User: The target is the ferredoxin subunit of anthranilate 1,2-dioxygenase from Roseimaritima: MSEDPQRWFRICDLDAIAEQEAAEFVVEGLIVAVFREQEQWYALDAMCAHQGGPIAKGTVANGCVTCPWHGWQYELATGRQTIHNQKLLETYPLKEQDGGLWIQLPDAPSP
The starting design is a 72-residue minibinder: GEEYYENVTEEDLNDTRDSIIWLTDILIEILSSKKKINEEYVINYLKRLINLIKTYQEYAEELRKREEEQQQ

Predicted starting complex, target first:
């Protein structure tokens, strides 16, 4: 665990999330939404920046997720809200290793 | 935004309630686990939970006032 200075954690098997699906995970108390789309992996903060809706329950299409409450839409790759192009959700790197999906967390929480 | 309550709907109120329930459930799960956690994440979620509760109260009061005005 501690040999990687950028802190990688295994969160699931590679077949746990299907194309255009998402799941929630808790890593060290951080709630993340992980998405599979166009054979790519994406991880975002799980709480919508608007009213705290669960982003992982949103509709995934065209490289974006749409929050189920008020329809705020975020780019999966950047966390930017599409209408104002403002980064409102943090993103987290993912990698495939040893049959698992791994997520990288920062040293300190975002505000 | 959240201070622009003239446009508050019952769906806004229900969505806020659902967010409160969802966040409370997952915080209970986090705190009930024996896994190591960074407490600062939990504290930040608790702060967001307080703000959601305040928003819920504001929305509920605005809808109640509007309903009373429409019945008079």
């Amino acid at each position: 665990m501690s040999e990687d200075p950028q802190r990688w954690f295994r969160i699931c098997d590679l077949d746990a999330i299907a194309e255009q699906e998402a799941a929630e995970f808790v890593v060290e108390g951080l709630i993340v939404a992980v998405f599979r789309e166009q054979e790519q992996w994406y991880a975002l903060d799980a709480m919508c920046a608007h009213q705290g809706g669960p982003i992982a329950k949103g509709t995934v299409a065209n490289g974006c997720v749409t929050c189920p409450w008020h329809g705020w839409q975020y780019e999966l790759a950047t966390g930017r809200q599409t209408i104002h192009n403002q980064k409102l959700l943090e993103t987290y790197p993912l990698k495939e290793q040893d049959g698992g999906l791994w997520i990288q967390l920062p040293d300190a929480p975002s505000p | 935004g959240e201070e622009y309550y003239e446009n508050v709907t019952e769906e806004d109120l229900n969505d806020t309630r659902d967010s409160i329930i969802w966040l409370t459930d997952i915080l209970i799960e986090i705190l009930s686990s024996k896994k190591k956690i960074n407490e600062e994440y939990v504290i930040n979620y608790l702060k967001r939970l307080i703000n959601l509760i305040k928003t819920y109260q504001e929305y509920a009061e605005e809808l109640r006032k509007r309903e009373e005005e429409q019945q008079q």
Where does it sit?

Reply: Its second and third helices and their connecting loop cover the target's nonpolar V26, L30, I31 and M47, reaching W69 and H70 on one side and E28 and P109 on the other. Binder W22 lies against target A46, M47 and P54 and hydrogen-bonds to E24. All structures and binding effects here are model predictions, and experiments might disagree.

User: The first step is I30E. Binder I30 rests against target V26, G29 and I31. What happens?

Reply: Predicted binding is much weaker. Of those contacts, glutamate keeps only V26, and new hydrogen bonds elsewhere do not compensate. This nonpolar patch probably offers little to offset burying a charge.

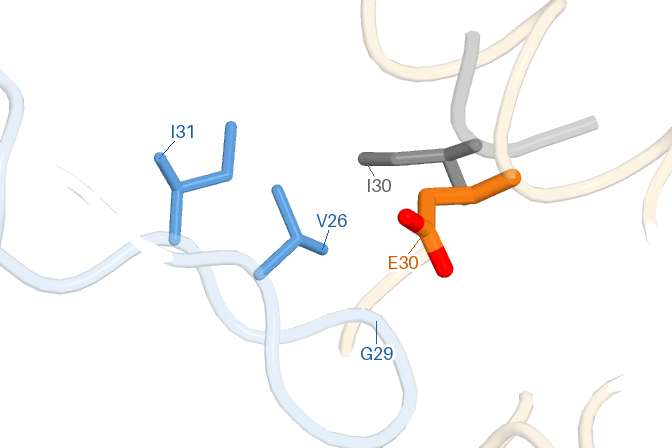
I30E beside target V26, G29 and I31, with the old side chain gray, the new one orange and target residues blue. In every panel, a dashed line is a polar contact in that particular model; the description keeps to bonds found in a majority of the models.

User: What about E2D+D15E+S19K? Binder E2 has no steady contact, D15 touches target W69, and S19 hydrogen-bonds to W69 and the Q51 backbone.

Reply: It ranks far lower. E15 and K19 both touch target W69, but the serine's hydrogen bonds disappear, as does one from binder R48 to the target C48 backbone. Losing serine is a plausible cause, though the substitutions are not separated.

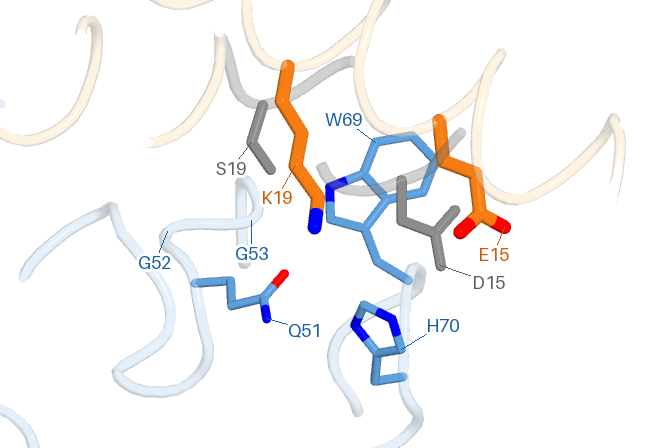
S19K and D15E near target Q51, G52, W69 and H70.

User: And D15L alone, replacing that aspartate against target W69?

Reply: Predicted binding is improved, making this the best design so far. Leucine contacts both target W69 and H70, and its backbone hydrogen-bonds to W69. A nonpolar side chain likely covers these rings better than a carboxylate does.

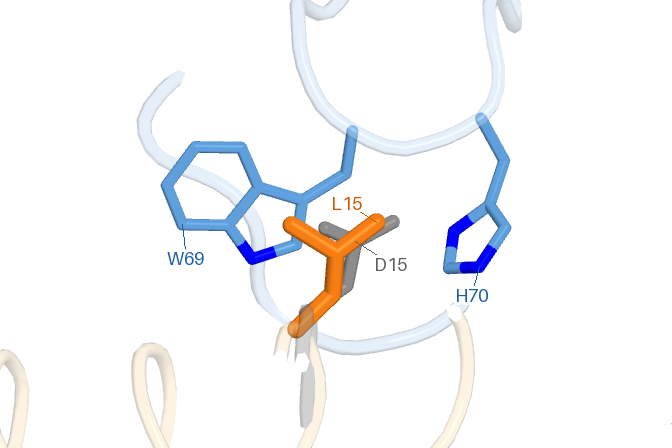
D15L beside target W69 and H70.

User: With L15 carried forward, what does L15I+I30Y+Y45I do? Binder L15 covers target W69 and H70, I30 meets V26, G29 and I31, and Y45 touches I31 and hydrogen-bonds to its backbone.

Reply: The predicted effect is strongly negative. The binder has no reliable placement, so there are no new contacts to interpret. Three interface side chains change shape together, and any could be responsible.

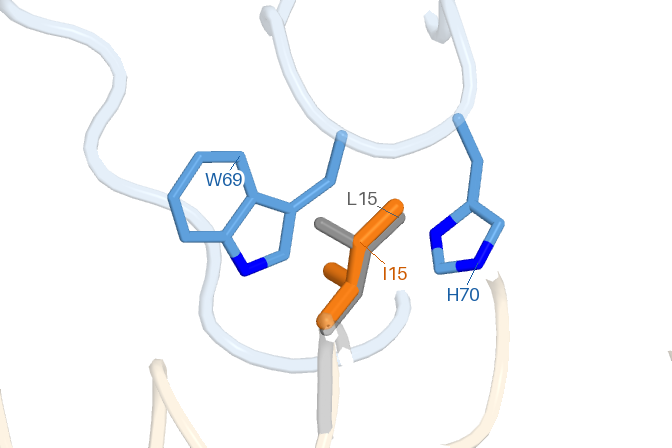
L15I near target W69 and H70, with the variant overlaid on the earlier design's pose.

User: How does L23I+N38H+Y45F fare? Binder L23 touches target M47, N38 shares a backbone hydrogen bond with E28, and Y45 bonds to the I31 backbone.

Reply: It ranks far below the best design so far, and its position on the target is uncertain. Phenylalanine lacks the hydroxyl for the bond to target I31, which may matter, but this step cannot isolate that.

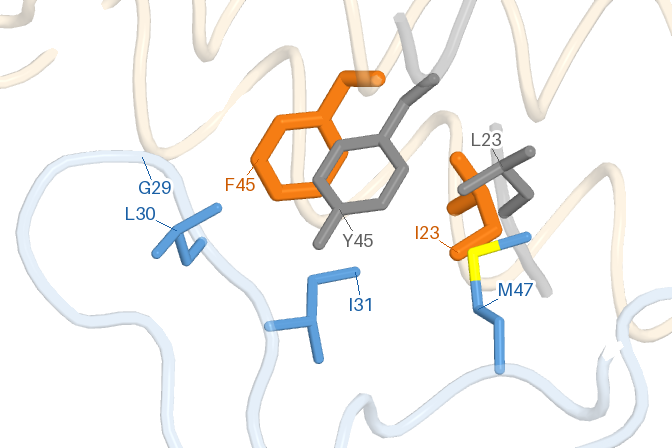
Y45F and L23I near target L30, I31 and M47.

User: Next is L15N+Y41A+Y45N. Binder L15 sits against target W69 and H70, Y41 against G29, L30 and P109, and Y45 against I31.

Reply: Predicted affinity is much lower, with no dependable docking. Shrinking all three side chains probably removes too much nonpolar surface, although their shares are unknown.

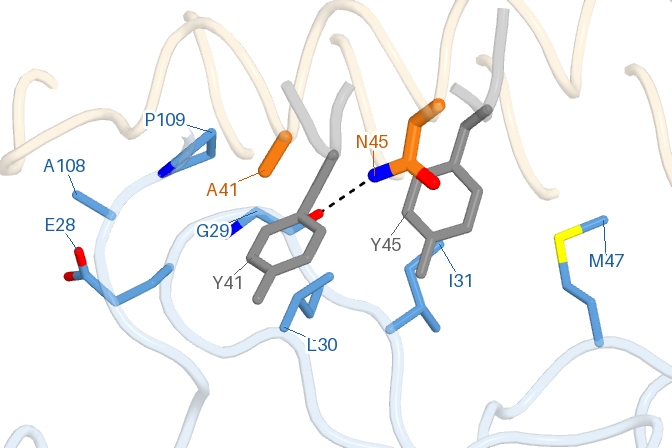
Y41A and Y45N near target G29, L30, I31 and P109.

User: What about S19E? Binder S19 touches target G52 and hydrogen-bonds to W69 and the Q51 backbone.

Reply: Predicted binding is sharply reduced. Glutamate touches all three residues but makes neither hydrogen bond, and binder L15 loses its bond to target W69. As with lysine earlier, a long charged side chain seems ill suited to a spot so close to the target's backbone.

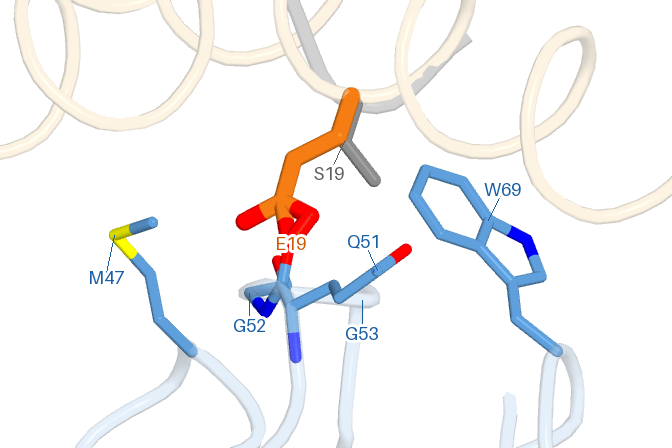
S19E beside target Q51, G52 and W69.

User: And N38H by itself? This binder loop residue pairs its backbone with that of target E28.

Reply: It ranks lower. Histidine keeps the pairing and adds hydrogen bonds to target R7 and E28, while binder L15 and S19 lose theirs to W69. The local gains do not explain the result, and the distant losses may not either.

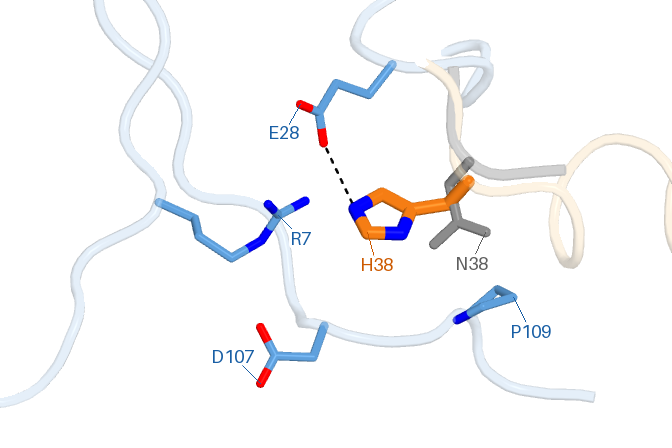
N38H near target R7 and E28.

User: Now take L23F+I37L+R48E. Binder L23 and R48 touch target M47, R48 also hydrogen-bonds to the C48 backbone, and I37 lies against E28 and G29.

Reply: Predicted binding is far weaker, and no trustworthy arrangement emerges. Glutamate cannot donate a hydrogen bond as arginine does, and phenylalanine might crowd target M47, but neither explanation is tested alone.

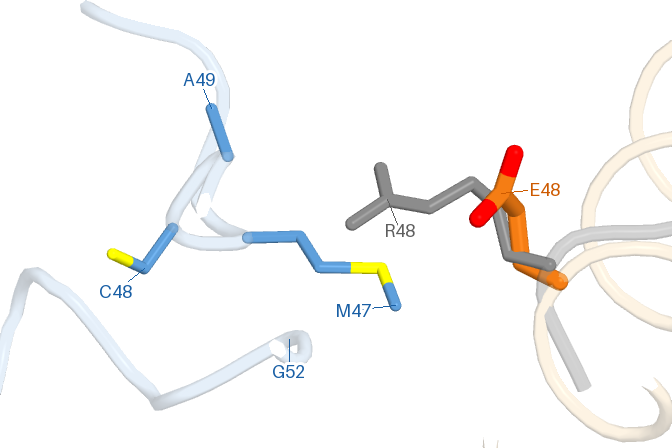
R48E near target M47 and C48.

User: What comes of I37A+Y45N+K47E? Binder I37 contacts target E28 and G29, Y45 touches and hydrogen-bonds to I31, and K47 has no steady partner.

Reply: The predicted effect is heavily negative. A37 only grazes its neighbours, N45 still touches target I31 but bonds to the G29 backbone instead, and E47 stays out of contact. Binder I30 also loses target I31, and L15 and R48 each lose a hydrogen bond. The two smaller side chains plausibly loosen the fit.

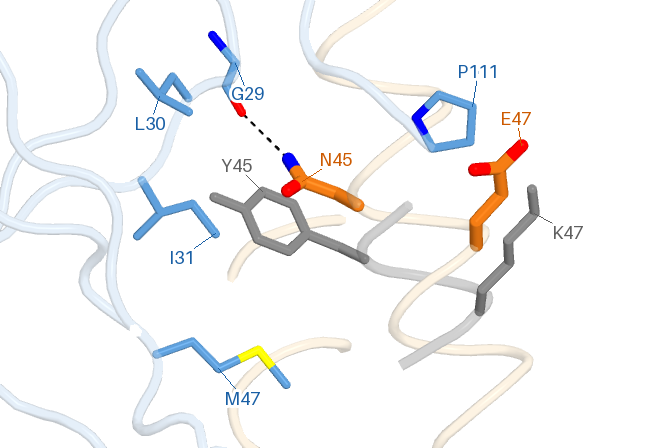
Y45N and K47E with target G29, L30, I31 and M47.

User: How about I30M+K36R+Y59Q? Binder I30 meets target V26, G29 and I31, while K36 just brushes E28 and Y59 brushes Q51.

Reply: Predicted affinity is higher, and this becomes the best design so far. M30 keeps all three contacts, and Q59 remains marginal. R36 forms a salt bridge with target E28, despite the like charge of R7 nearby. That bridge or methionine's flexibility may help, though neither is isolated. The gain comes even as binder L15 and S19 lose their hydrogen bonds to target W69, so those seem dispensable.

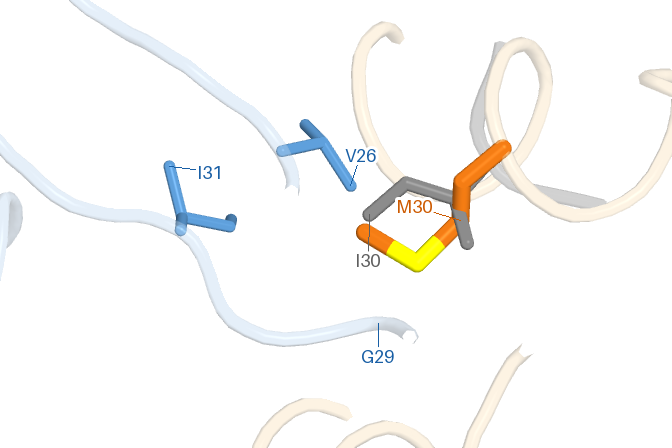
I30M beside target V26, G29 and I31.

User: Building on L15, M30, R36 and Q59, what does Y41K do? Binder Y41 lies against target G29, L30 and P109.

Reply: Predicted binding is greatly reduced, and the binder finds no convincing position. Lysine probably cannot replace a broad ring against leucine and proline, and it brings charge into nonpolar surroundings.

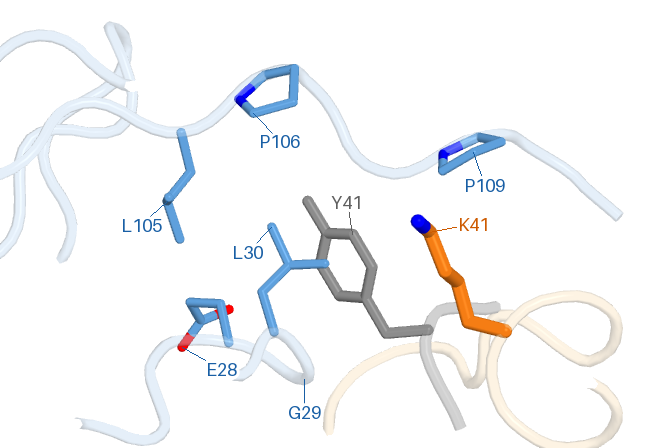
Y41K near target G29, L30 and P109.

User: And Y41F, at the same spot against target G29, L30 and P109?

Reply: Predicted binding is essentially unchanged, so Y41 stays. Phenylalanine keeps those contacts and adds target P106 and A108. Elsewhere, binder N38 gains a hydrogen bond to the target D107 backbone, while W22 loses its bond to E24. The ring appears to matter more than the hydroxyl.

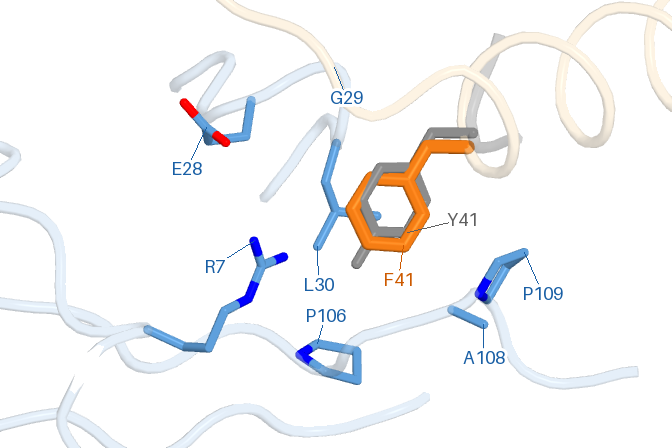
Y41F among target G29, L30, P106, A108 and P109.

User: What about Y45E? Binder Y45 touches target I31 and M47 and hydrogen-bonds to the I31 backbone.

Reply: It ranks much lower, without a credible binding geometry. Glutamate likely fails to supply either the ring's nonpolar cover or the hydroxyl's hydrogen bond. This single substitution suggests that losing Y45 also contributes in the earlier combinations.

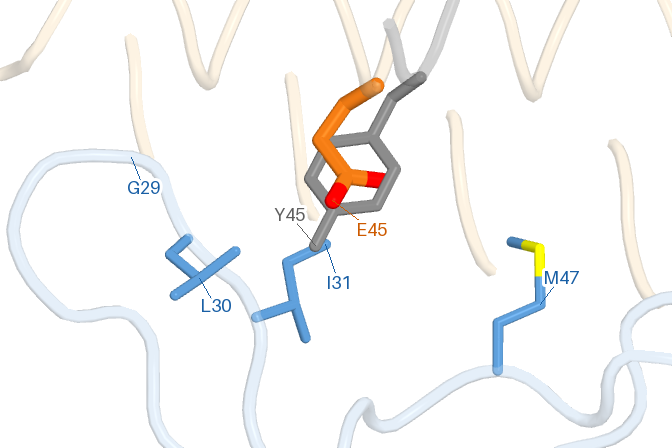
Y45E near target I31 and M47.

User: Then T16N, where binder T16 hydrogen-bonds to target Q51?

Reply: Predicted binding is weaker. Asparagine hardly contacts target Q51, and binder S19 loses a hydrogen bond to the G52 backbone. Although both side chains are polar, threonine's hydroxyl seems better placed for this loop.

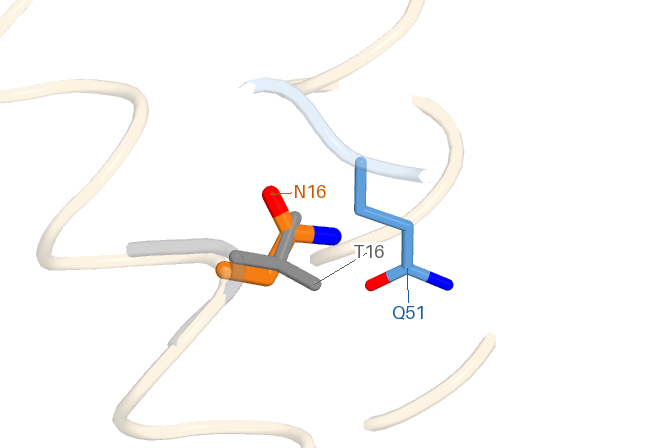
T16N beside target Q51.

User: What does N38E do, given binder N38's backbone bond with target E28?

Reply: Predicted affinity is about the same, and N38 is retained. Glutamate preserves the backbone bond and forms a salt bridge with target R7, but also sits near the negative E28. Attraction and repulsion may roughly cancel.

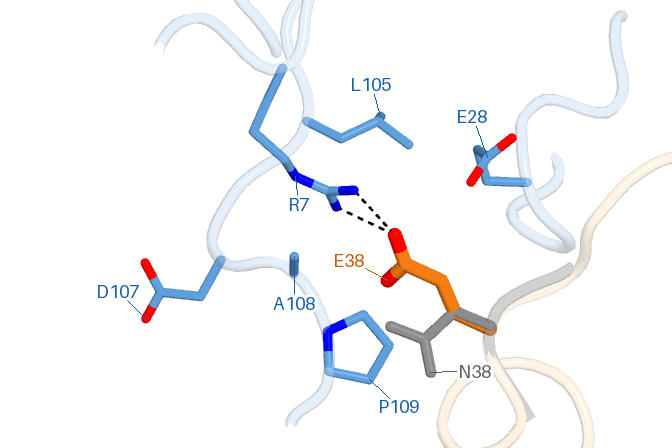
N38E near target R7 and E28.

User: Consider L15I+S19R+N44A. Binder L15 covers target W69 and H70, S19 hydrogen-bonds to the Q51 and G52 backbones, and N44 skims P109 and S110.

Reply: The predicted effect is strongly negative, leaving the placement unresolved. Arginine may be too large for position 19, consistent with lysine and glutamate there, though I15 and A44 cannot be excluded.

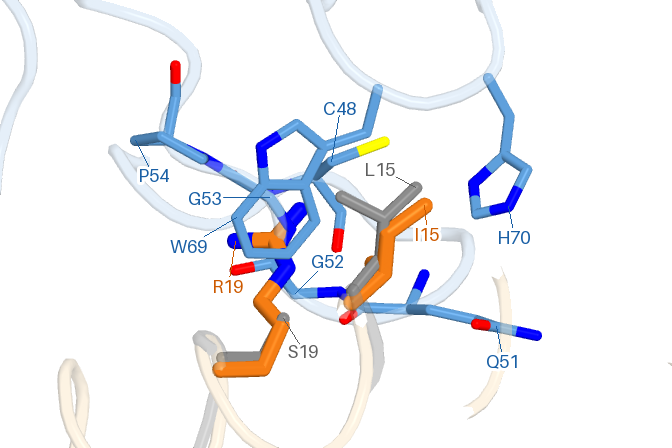
S19R and L15I near target Q51, G52, W69 and H70, with the variant overlaid on the earlier design's pose.

User: And L15N+R36K+Y41F? Binder L15 touches target W69 and H70, R36 forms a salt bridge with E28, and Y41 meets G29, L30 and P109.

Reply: It ranks lower. N15 keeps target W69 but loses H70, K36 loses the salt bridge, and F41 again adds P106 and A108. Since Y41F alone is neutral, the cost probably comes from L15N, R36K or both.

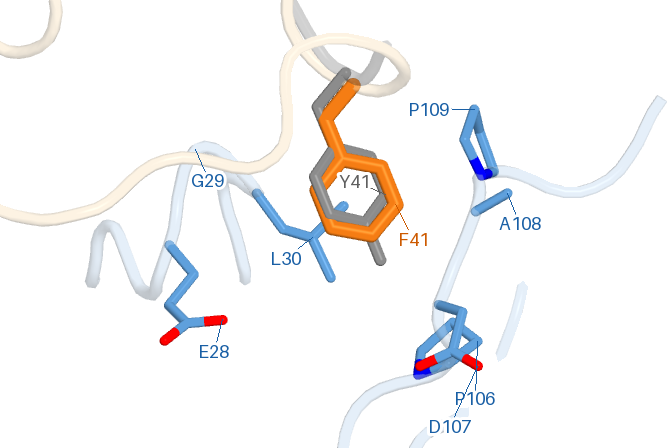
Y41F near target G29, L30, P106, A108 and P109.

User: Which design is best overall?

Reply: The one carrying D15L+I30M+K36R+Y59Q, which ranks higher than the start and has a confidently predicted interface: GEEYYENVTEEDLNLTRDSIIWLTDILIEMLSSKKRINEEYVINYLKRLINLIKTYQEQAEELRKREEEQQQ

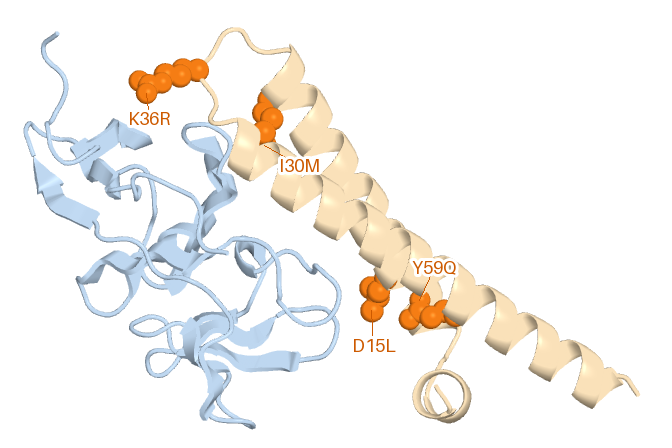
The final complex, with the target pale blue, the binder pale orange and side chains that differ from the start as orange spheres.

User: What does this target want from a binder?

Reply: The predictions favor nonpolar cover with a few well-placed polar groups. That means leucine at binder position 15 against target W69 and H70, methionine or isoleucine at 30 against V26, G29 and I31, and tyrosine or phenylalanine at 41 against L30 and P109. At 45 they favor tyrosine, which touches target I31 and hydrogen-bonds to its backbone.

Small hydroxyl side chains, binder T16 and S19, suit the target's Q51 and G52. Binder R36 pairs with target E28, though its benefit is seen only in combination, and position 38 bonds through its backbone and accepts asparagine or glutamate. Binder W22, L23, I37 and R48 also carry the modelled interface, but none is changed alone.

The predictions disfavor long charged side chains at binder position 19, glutamate at 30 or 45, and lysine at 41. They also caution against judging by added bonds, since N38H gains some locally and still ranks lower.